# Antibody variants against Wolbachia ribosomal protein uL29

The target is large ribosomal subunit protein uL29 from Wolbachia sp. subsp. Drosophila simulans: MDIADIESRSSQELHEILVNLRKEFVNLVFQKKLGQCNNISRFSLIRKSIARILTTLNKRRREEKNA

The starting antibody Fv, numbered sequentially along each chain, is: VH: DVQLKQSGPGLVQPSQSLSITCTVSGFSLTDYEIHWVRQSPGKGLEWLGVINYDGDTAYNAAFISRLTISKDNSKSQVFFKMNSLQANDTGIYYCGRPGFLGILAYWGQGTSVTVSS VL: DIQMTQTTSSLSASLGDRVTISCRASQDIGNWVNWYQQKPDGTVKLLIYYSNLLYSGVPSRFSGSGSGTDYSLTISNLEQEDIATYFCQQIYSDTWTFGGGTKLEIK

In silico complex, binder last:
Amino acid sequence: MDIADIESRSSQELHEILVNLRKEFVNLVFQKKLGQCNNISRFSLIRKSIARILTTLNKRRREEKNA
Amino acid sequence: DVQLKQSGPGLVQPSQSLSITCTVSGFSLTDYEIHWVRQSPGKGLEWLGVINYDGDTAYNAAFISRLTISKDNSKSQVFFKMNSLQANDTGIYYCGRPGFLGILAYWGQGTSVTVSS
Amino acid sequence: DIQMTQTTSSLSASLGDRVTISCRASQDIGNWVNWYQQKPDGTVKLLIYYSNLLYSGVPSRFSGSGSGTDYSLTISNLEQEDIATYFCQQIYSDTWTFGGGTKLEIK
Repeated sequence: MDIADIESRSSQELHEILVNLRKEFVNLVFQKKLGQCNNISRFSLIRKSIARILTTLNKRRREEKNA
Repeated sequence: DVQLKQSGPGLVQPSQSLSITCTVSGFSLTDYEIHWVRQSPGKGLEWLGVINYDGDTAYNAAFISRLTISKDNSKSQVFFKMNSLQANDTGIYYCGRPGFLGILAYWGQGTSVTVSS
Repeated sequence: DIQMTQTTSSLSASLGDRVTISCRASQDIGNWVNWYQQKPDGTVKLLIYYSNLLYSGVPSRFSGSGSGTDYSLTISNLEQEDIATYFCQQIYSDTWTFGGGTKLEIK
């Protein structure tokens, strides 16, 4: 279910989400360094979401190379 | 492989407490938060609270005075306890783990709770 | 807590209409908005997540938009089965909150 939904997104959509998540991640890193991060699960959520997108995009790149 | 199994259904009398155990497998409670949500016929979905990977909790303000969420990482169990139940607390209570972009992709089977008057 | 406000509690429209339902957050929530449909029988379904991503199996006549504090759900070509109450939800903070709902009726 979770994998099926991410795989239904085009690579262009995933890249656009990735750009937004990376911007948010940078902002969270700065907030955490300043001791002002109040969202206990946000950092982990962003990291895991980025990792899932990159895994999917890498899988698609490998499949194209083999085609 | 990701599974969340909840303790069985309960009939609760008014003013008594509800206890649910969510036993997880396929992931570690040190890596993921667990959210609690209920579904009632008149109100739809209500978020109740969360316990984070490091044990910190956050609760819906309407429930904070009577709800406690705790866990035992070594037993892979999350514990939900809500006091002072009333008839409008009747519903189905779920534990869940987030998936892609934080949506609850992995749900327990639900615990049906009936509060008789 | 982050408040999610749906100022329109009830909305009437005709079949085939394009309907827009609004939701405002009390602070910037970075597109972390979900939209749910609750049918009169109480059934609840996720429609849209992350502001504009259509959940699997949801008809393409549903779409989401917005940024910052202002978000909306659009239903194009309204059908009879779309009679329901629609809720926005934020998951930006650990303390998730829902809007009060917008009930959609067909004239």

All structures and outcomes here, including any effect on binding, are computed rather than measured.

## Variant 1

What happens with tryptophan in place of light-chain Tyr55 and aspartate in place of light-chain Tyr92?

Prediction: The variant is inferior by the score to the starting design, which remains the running best. In that design, Tyr55 in CDR-L2 rests against target Asp5, while Tyr92 in CDR-L3 lies along target Arg42 and makes a backbone hydrogen bond to it. The variant has no reliable pose. Aspartate complements arginine's charge but may miss the ring's broad contact.

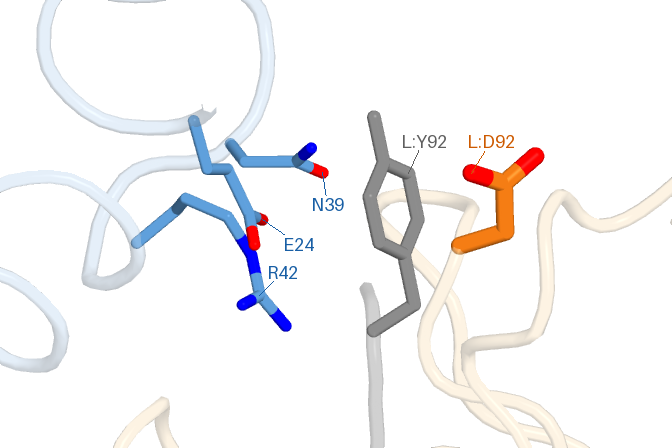
Aspartate in place of light-chain Tyr92, overlaid on the earlier pose near target Asn39 and Arg42, with the old side chain gray, the new orange and the target blue. Each close-up shows one of several predicted models, with close polar atoms joined by dashes; the text counts only contacts that most of the models share.

## Variant 2

How does the starting design fare with aspartate in place of heavy-chain Glu33 and asparagine in place of light-chain Asp94?

Prediction: Superior by the score, this becomes the running best. Glu33 in CDR-H1 has no steady contact, whereas the shorter Asp33 hydrogen-bonds to target Ser41, as heavy-chain Asn52 now does too. In CDR-L3, Asn94 trades the aspartate's bond to Ser41 for packing against target Asn39. Small polar groups seem to suit this patch, though either substitution could be responsible.

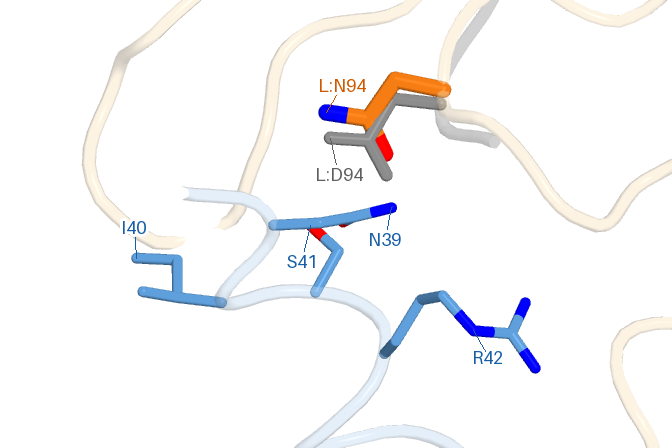
Asparagine in place of light-chain Asp94, beside target Asn39 and Ser41.

## Variant 3

What about serine in place of heavy-chain Asp31 and threonine in place of heavy-chain Asn52?

Prediction: The variant is about level with the running best and is not kept. Position 31 bonds to target Lys48 through its backbone, which serine preserves. In CDR-H2, Thr52 only grazes target Ser41, suggesting that Asn52's hydrogen bond there is dispensable.

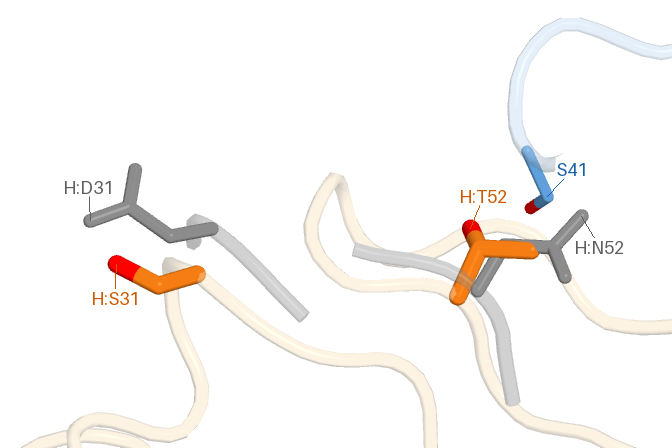
Serine in place of heavy-chain Asp31 and threonine in place of heavy-chain Asn52, with target Ser41.

## Variant 4

What follows from alanine in place of heavy-chain Gly102 and methionine in place of light-chain Leu53?

Prediction: By the score, the result is far inferior. Gly102 in CDR-H3 brushes target Leu45, and Leu53 in CDR-L2 sits against target Arg9 and Ile17. The variant cannot be placed with confidence. An added methyl group may strain the loop, or flexible methionine may fit less snugly than leucine.

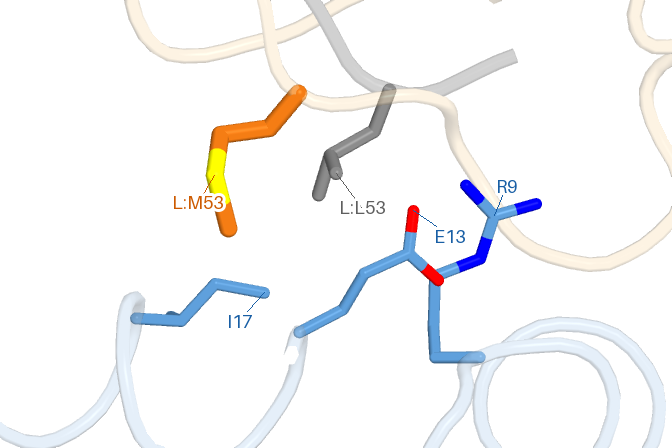
Methionine in place of light-chain Leu53, overlaid on the earlier pose near target Arg9 and Ile17.

## Variant 5

What is the effect of arginine in place of light-chain Tyr49 and threonine in place of light-chain Tyr50?

Prediction: This pair is greatly inferior by the score. Framework Tyr49 touches and hydrogen-bonds to target Asp5, while Tyr50 in CDR-L2 skims target Asn20 and Leu21. No dependable pose emerges. Arginine could in principle pair with Asp5, but losing two adjacent rings may remove too much supporting surface.

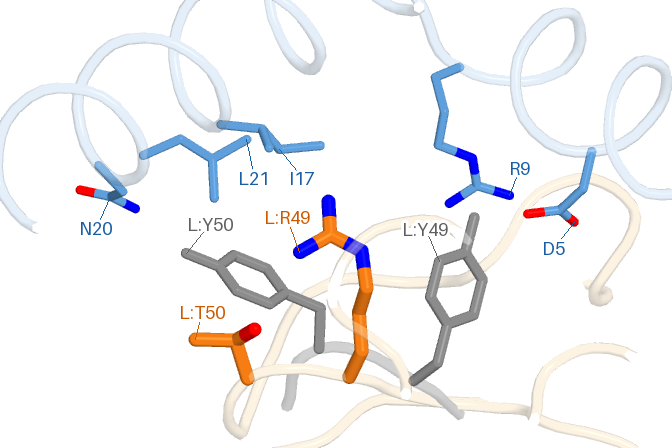
Arginine and threonine in place of light-chain Tyr49 and Tyr50, overlaid on the earlier pose near target Asp5, Asn20 and Leu21.

## Variant 6

How do leucine in place of heavy-chain Asp54 and alanine in place of light-chain Leu54 compare?

Prediction: They are inferior by a wide margin, with no trustworthy pose. Asp54 in CDR-H2 only grazes target Ile40, and Leu54 in CDR-L2 bonds to target Arg9 through its backbone, as alanine also could. These contacts do not explain the drop.

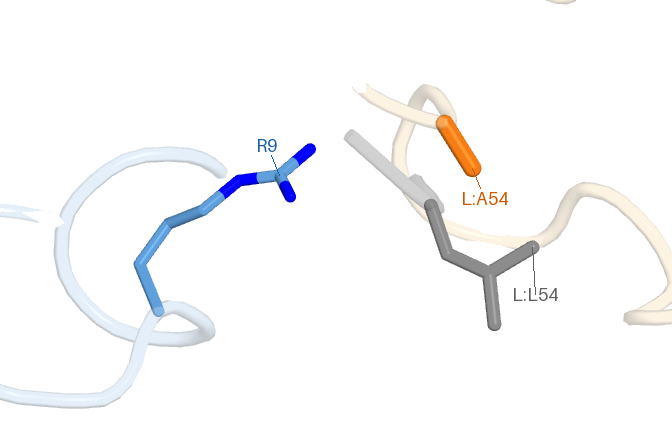
Alanine in place of light-chain Leu54, with target Arg9.

## Variant 7

What comes of aspartate in place of light-chain Asn31 and lysine in place of light-chain Ser93?

Prediction: The score marks this variant as far inferior, and its placement is uncertain. Asn31 in CDR-L1 has no steady contact, and Ser93 in CDR-L3 is only lightly in touch with target Asn39. Both substitutions add charge at the rim, but the contacts leave the cause open.

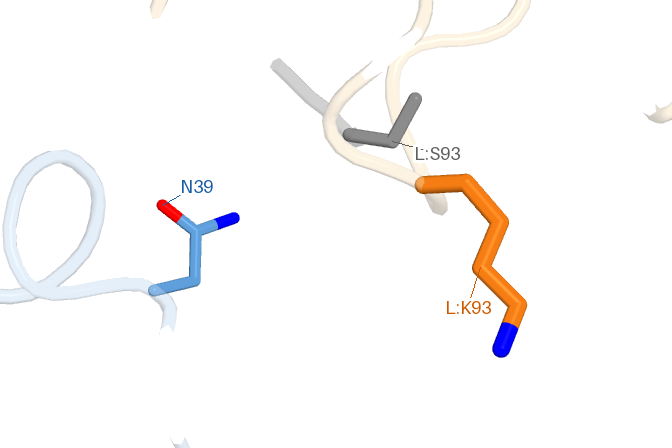
Lysine in place of light-chain Ser93, overlaid on the earlier pose near target Asn39.

## Variant 8

What happens with tyrosine in place of heavy-chain Asp31 and histidine in place of light-chain Tyr55?

Prediction: The variant is heavily inferior by the score. Asp31 offers a backbone bond to target Lys48, and Tyr55 covers target Met1 and Asp5. No convincing pose is found. Serine at position 31 is tolerated in variant 3, so tyrosine's bulk is one suspect, though the histidine could equally be at fault.

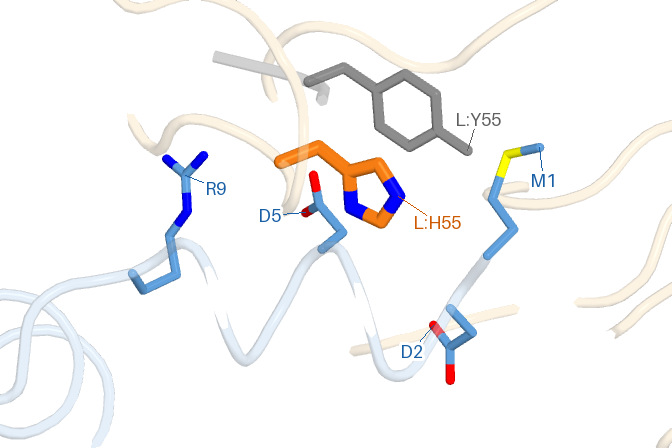
Histidine in place of light-chain Tyr55, overlaid on the earlier pose near target Met1 and Asp5.

## Variant 9

What about glutamate in place of heavy-chain Tyr32 and arginine in place of light-chain Trp32?

Prediction: Far inferior by the score, this variant has no reliable pose. Tyr32 in CDR-H1 leans on target Lys48. Trp32 in CDR-L1 spans target Leu21, Glu24, Arg42, Leu45 and Ile46, hydrogen-bonding to Glu24. Arginine probably cannot replace a broad ring on this largely hydrophobic patch and may repel Arg42, although the glutamate may also contribute.

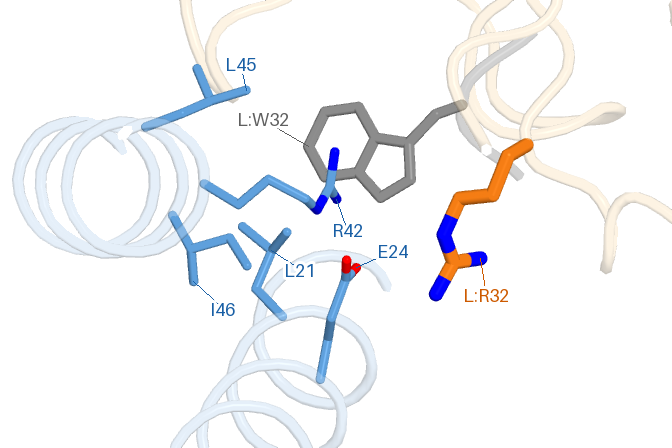
Arginine in place of light-chain Trp32, overlaid on the earlier pose near target Leu21, Glu24, Arg42 and Leu45.

## Variant 10

How do glutamate in place of heavy-chain Leu101 and arginine in place of light-chain Tyr92 fare?

Prediction: The result is inferior by the score. Leu101 in CDR-H3 nestles against target Ile17 and Leu21, with a backbone bond to target Ser49, but Glu101 holds no steady contact. The antibody docks differently, and Arg92 makes a backbone bond to target Arg22 instead of Arg42. Charge is probably ill suited to the leucine's nonpolar site.

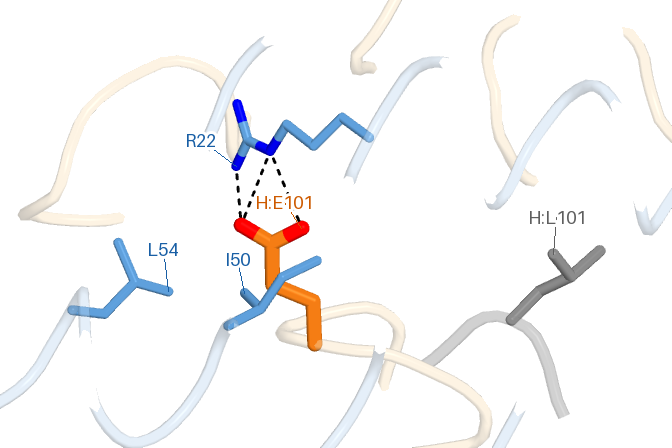
Glutamate in place of heavy-chain Leu101, with the earlier binder overlaid on the new pose near target Arg22, Ile50 and Leu54.

## Variant 11

What follows from arginine in place of heavy-chain Tyr106 and asparagine in place of light-chain Tyr49?

Prediction: By the score, this variant is inferior. Tyr106 in CDR-H3 rests on target Asp2, whereas Arg106 merely brushes target Met1. Asn49 loses the tyrosine's hold on target Asp5, perhaps for lack of reach. Light-chain Asn94 gains a bond to the backbone of target Ile40, but both heavy-chain bonds to target Ser41 disappear, as does light-chain Trp32's contact with target Leu45.

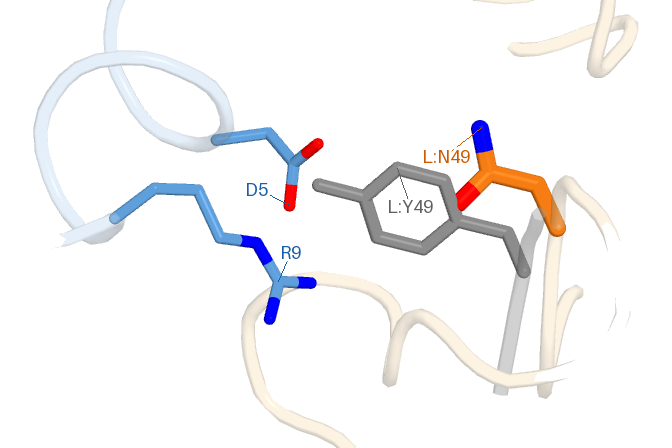
Asparagine in place of light-chain Tyr49, with target Asp5 and Arg9.

## Variant 12

What is the effect of histidine in place of heavy-chain Ala105 and lysine in place of heavy-chain Tyr106?

Prediction: The score is essentially unchanged, and the running best stays. In CDR-H3, Ala105 hardly reaches target Asp2, while His105 packs against target Met1 and bonds to its backbone. Lys106 gives up the tyrosine's contact with Asp2, and heavy-chain Phe100 loses its backbone bond to that residue. Gains and losses may cancel.

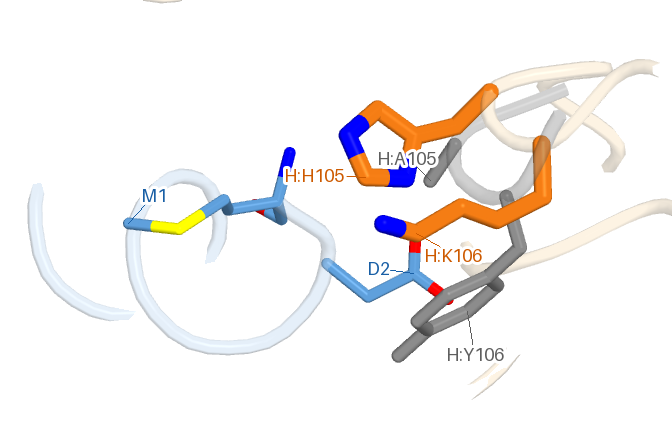
Histidine and lysine in place of heavy-chain Ala105 and Tyr106, with target Met1 and Asp2.

## Variant 13

What comes of leucine in place of heavy-chain Phe100 and glutamate in place of heavy-chain Ala105?

Prediction: The pair is far inferior by the score, and no pose is dependable. Phe100 in CDR-H3 fits against target Ile6, Ser49 and Ile53, a site leucine may fill less well. Glutamate would also bring negative charge close to target Asp2.

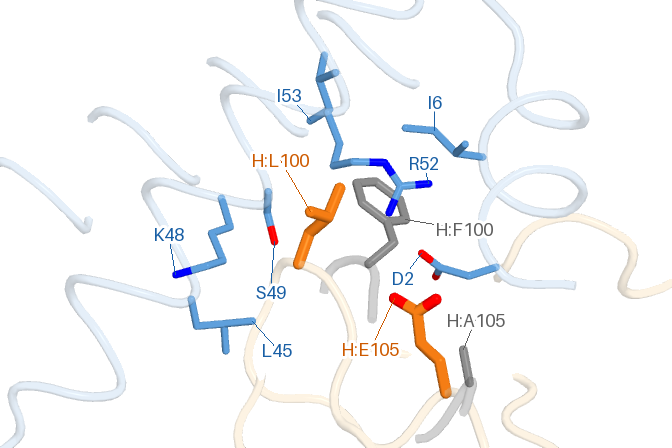
Leucine and glutamate in place of heavy-chain Phe100 and Ala105, overlaid on the earlier pose near target Asp2, Ile6 and Ile53.

## Variant 14

What happens with tyrosine in place of heavy-chain Phe100 and arginine in place of light-chain Tyr55?

Prediction: This variant is inferior by a large margin and cannot be placed confidently. Tyrosine keeps the ring but may push a polar hydroxyl into the site lined by target Ile6 and Ile53. Arginine replaces a ring that rests on target Met1 and Asp5, and its effect cannot be separated here.

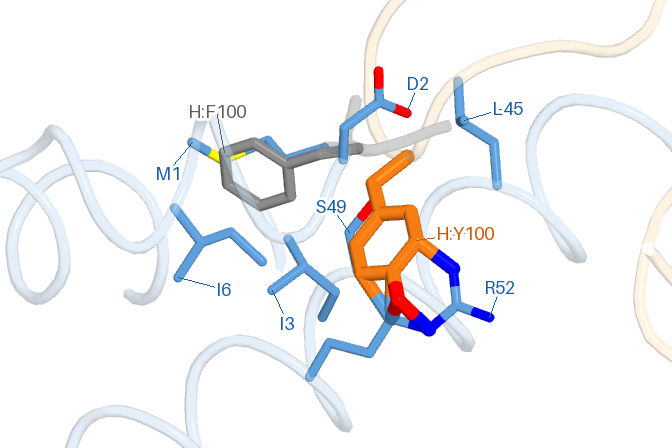
Tyrosine in place of heavy-chain Phe100, near target Asp2, Ile6 and Ser49.

## Variant 15

How do methionine in place of heavy-chain Phe100 and histidine in place of heavy-chain Ala105 compare?

Prediction: They are inferior by the score. The antibody adopts another pose, with Met100 against target Phe25 and Val29 instead of Ile6 and Ile53, and His105 without a steady partner. Since His105 is tolerated in variant 12, losing the phenylalanine is the likelier cause.

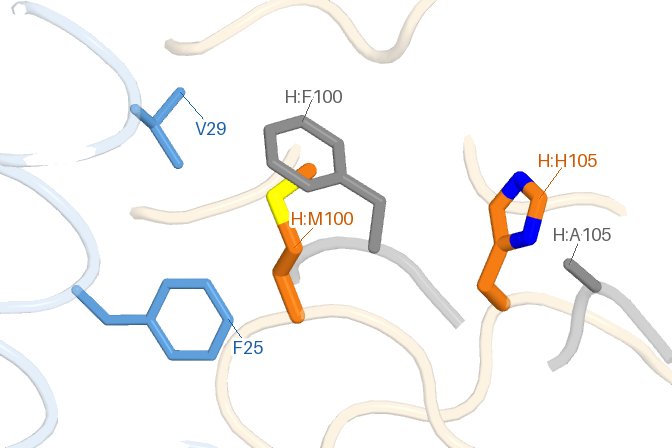
Methionine and histidine in place of heavy-chain Phe100 and Ala105, with the earlier binder overlaid on the new pose near target Phe25 and Val29.

## Variant 16

What about tyrosine in place of light-chain Asn31 and arginine in place of light-chain Tyr55?

Prediction: The variant is superior by the score and becomes the running best. Tyr31 reaches target Asn20, which the asparagine does not. Arg55 keeps the contact with target Met1 and forms a salt bridge with target Asp5. Light-chain Tyr50 settles onto target Ile17 and Leu21, though light-chain Tyr49 loses its bond to Asp5. Both substitutions may help, and Arg55's presence here points to heavy-chain Tyr100 as the likelier problem in variant 14.

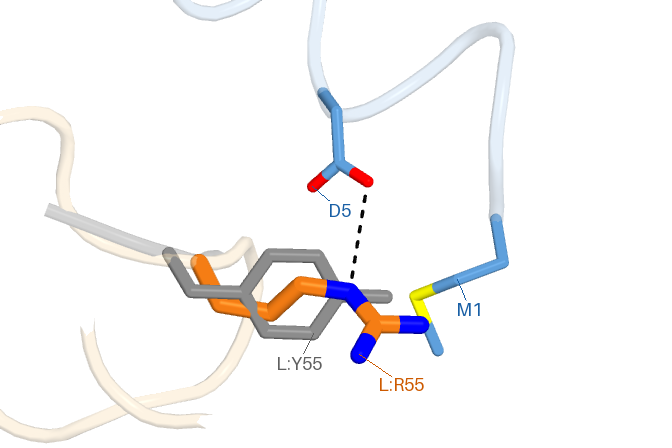
Arginine in place of light-chain Tyr55, with target Met1 and Asp5.

## Variant 17

What follows from histidine in place of heavy-chain Tyr32 and proline in place of heavy-chain Ile103?

Prediction: Superior by the score, this takes over as the running best. His32 exchanges the tyrosine's contact with target Lys48 for packing on target Met1 and a bond to its backbone. Ile103 only skims target Asp5, and Pro103 has no steady contact, so any benefit may come from stiffening CDR-H3. Light-chain Asn94 gains a bond to the backbone of target Asn38, while the heavy-chain bonds to target Lys48 and Ser41 are lost.

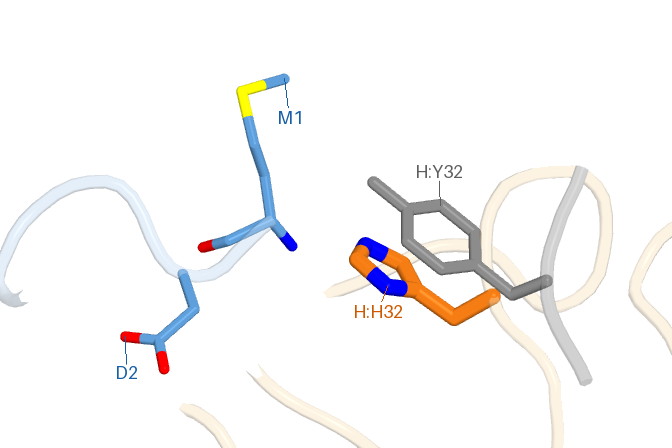
Histidine in place of heavy-chain Tyr32, with the earlier binder overlaid on the new pose near target Met1 and Asp2.

## Variant 18

What is the effect of tryptophan in place of heavy-chain Ala105 and phenylalanine in place of light-chain Ile91?

Prediction: By the score, the variant is far inferior. Ala105 and the CDR-L3 residue Ile91 only graze target Asp2 and Leu45, respectively. Their larger replacements reach target Asp5 and Glu24, but the pose shifts. Light-chain Trp32 loses target Leu21 and its bond to Glu24, and heavy-chain His32 no longer packs on target Met1. The added bulk seems to displace more valuable contacts.

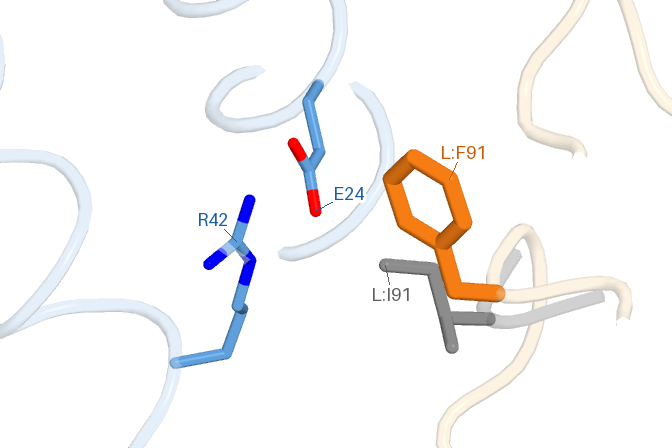
Phenylalanine in place of light-chain Ile91, with the earlier binder overlaid on the new pose near target Glu24 and Arg42.

## What does this target want from a binder?

The overall best is variant 17, which carries heavy-chain His32, Asp33 and Pro103 and light-chain Tyr31, Arg55 and Asn94. It is far superior by the score to the starting design, with moderate confidence in its predicted interface.

Its sequence is: VH: DVQLKQSGPGLVQPSQSLSITCTVSGFSLTDHDIHWVRQSPGKGLEWLGVINYDGDTAYNAAFISRLTISKDNSKSQVFFKMNSLQANDTGIYYCGRPGFLGPLAYWGQGTSVTVSS VL: DIQMTQTTSSLSASLGDRVTISCRASQDIGYWVNWYQQKPDGTVKLLIYYSNLLRSGVPSRFSGSGSGTDYSLTISNLEQEDIATYFCQQIYSNTWTFGGGTKLEIK

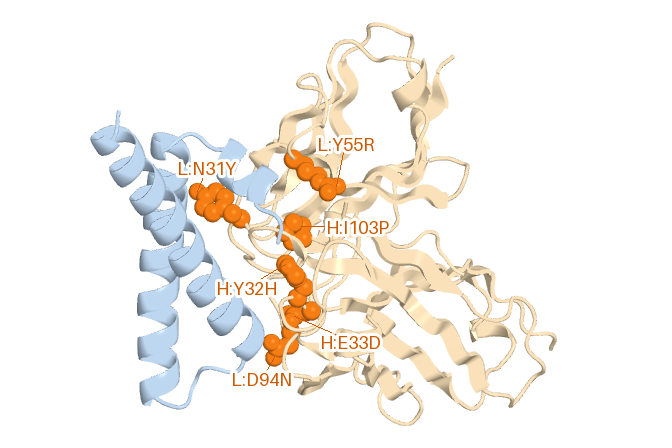
The final complex, with the target pale blue, the binder pale orange and side chains that differ from the start as orange spheres.

The predictions favor a hydrophobic core: heavy-chain Phe100 against target Ile6 and Ile53, heavy-chain Leu101 against target Ile17 and Leu21, and light-chain Trp32 across the patch from target Leu21 to Ile46. Light-chain Leu53 and the tyrosines at 49, 50 and 92 support it.

At the edges, they favor hydrogen-bonding side chains: heavy-chain His32 and Tyr106 at target Met1 and Asp2, and light-chain Asn94 at the target's Asn38 to Ser41 stretch. Light-chain Arg55 suits the area around target Asp5, although its salt bridge is not among the final design's main contacts.

Because the substitutions come in pairs, individual blame remains an inference. Even so, the predictions argue against replacing heavy-chain Phe100, putting charge into the hydrophobic core, removing the supporting light-chain rings, or adding large rings at heavy-chain 105 and light-chain 91 together.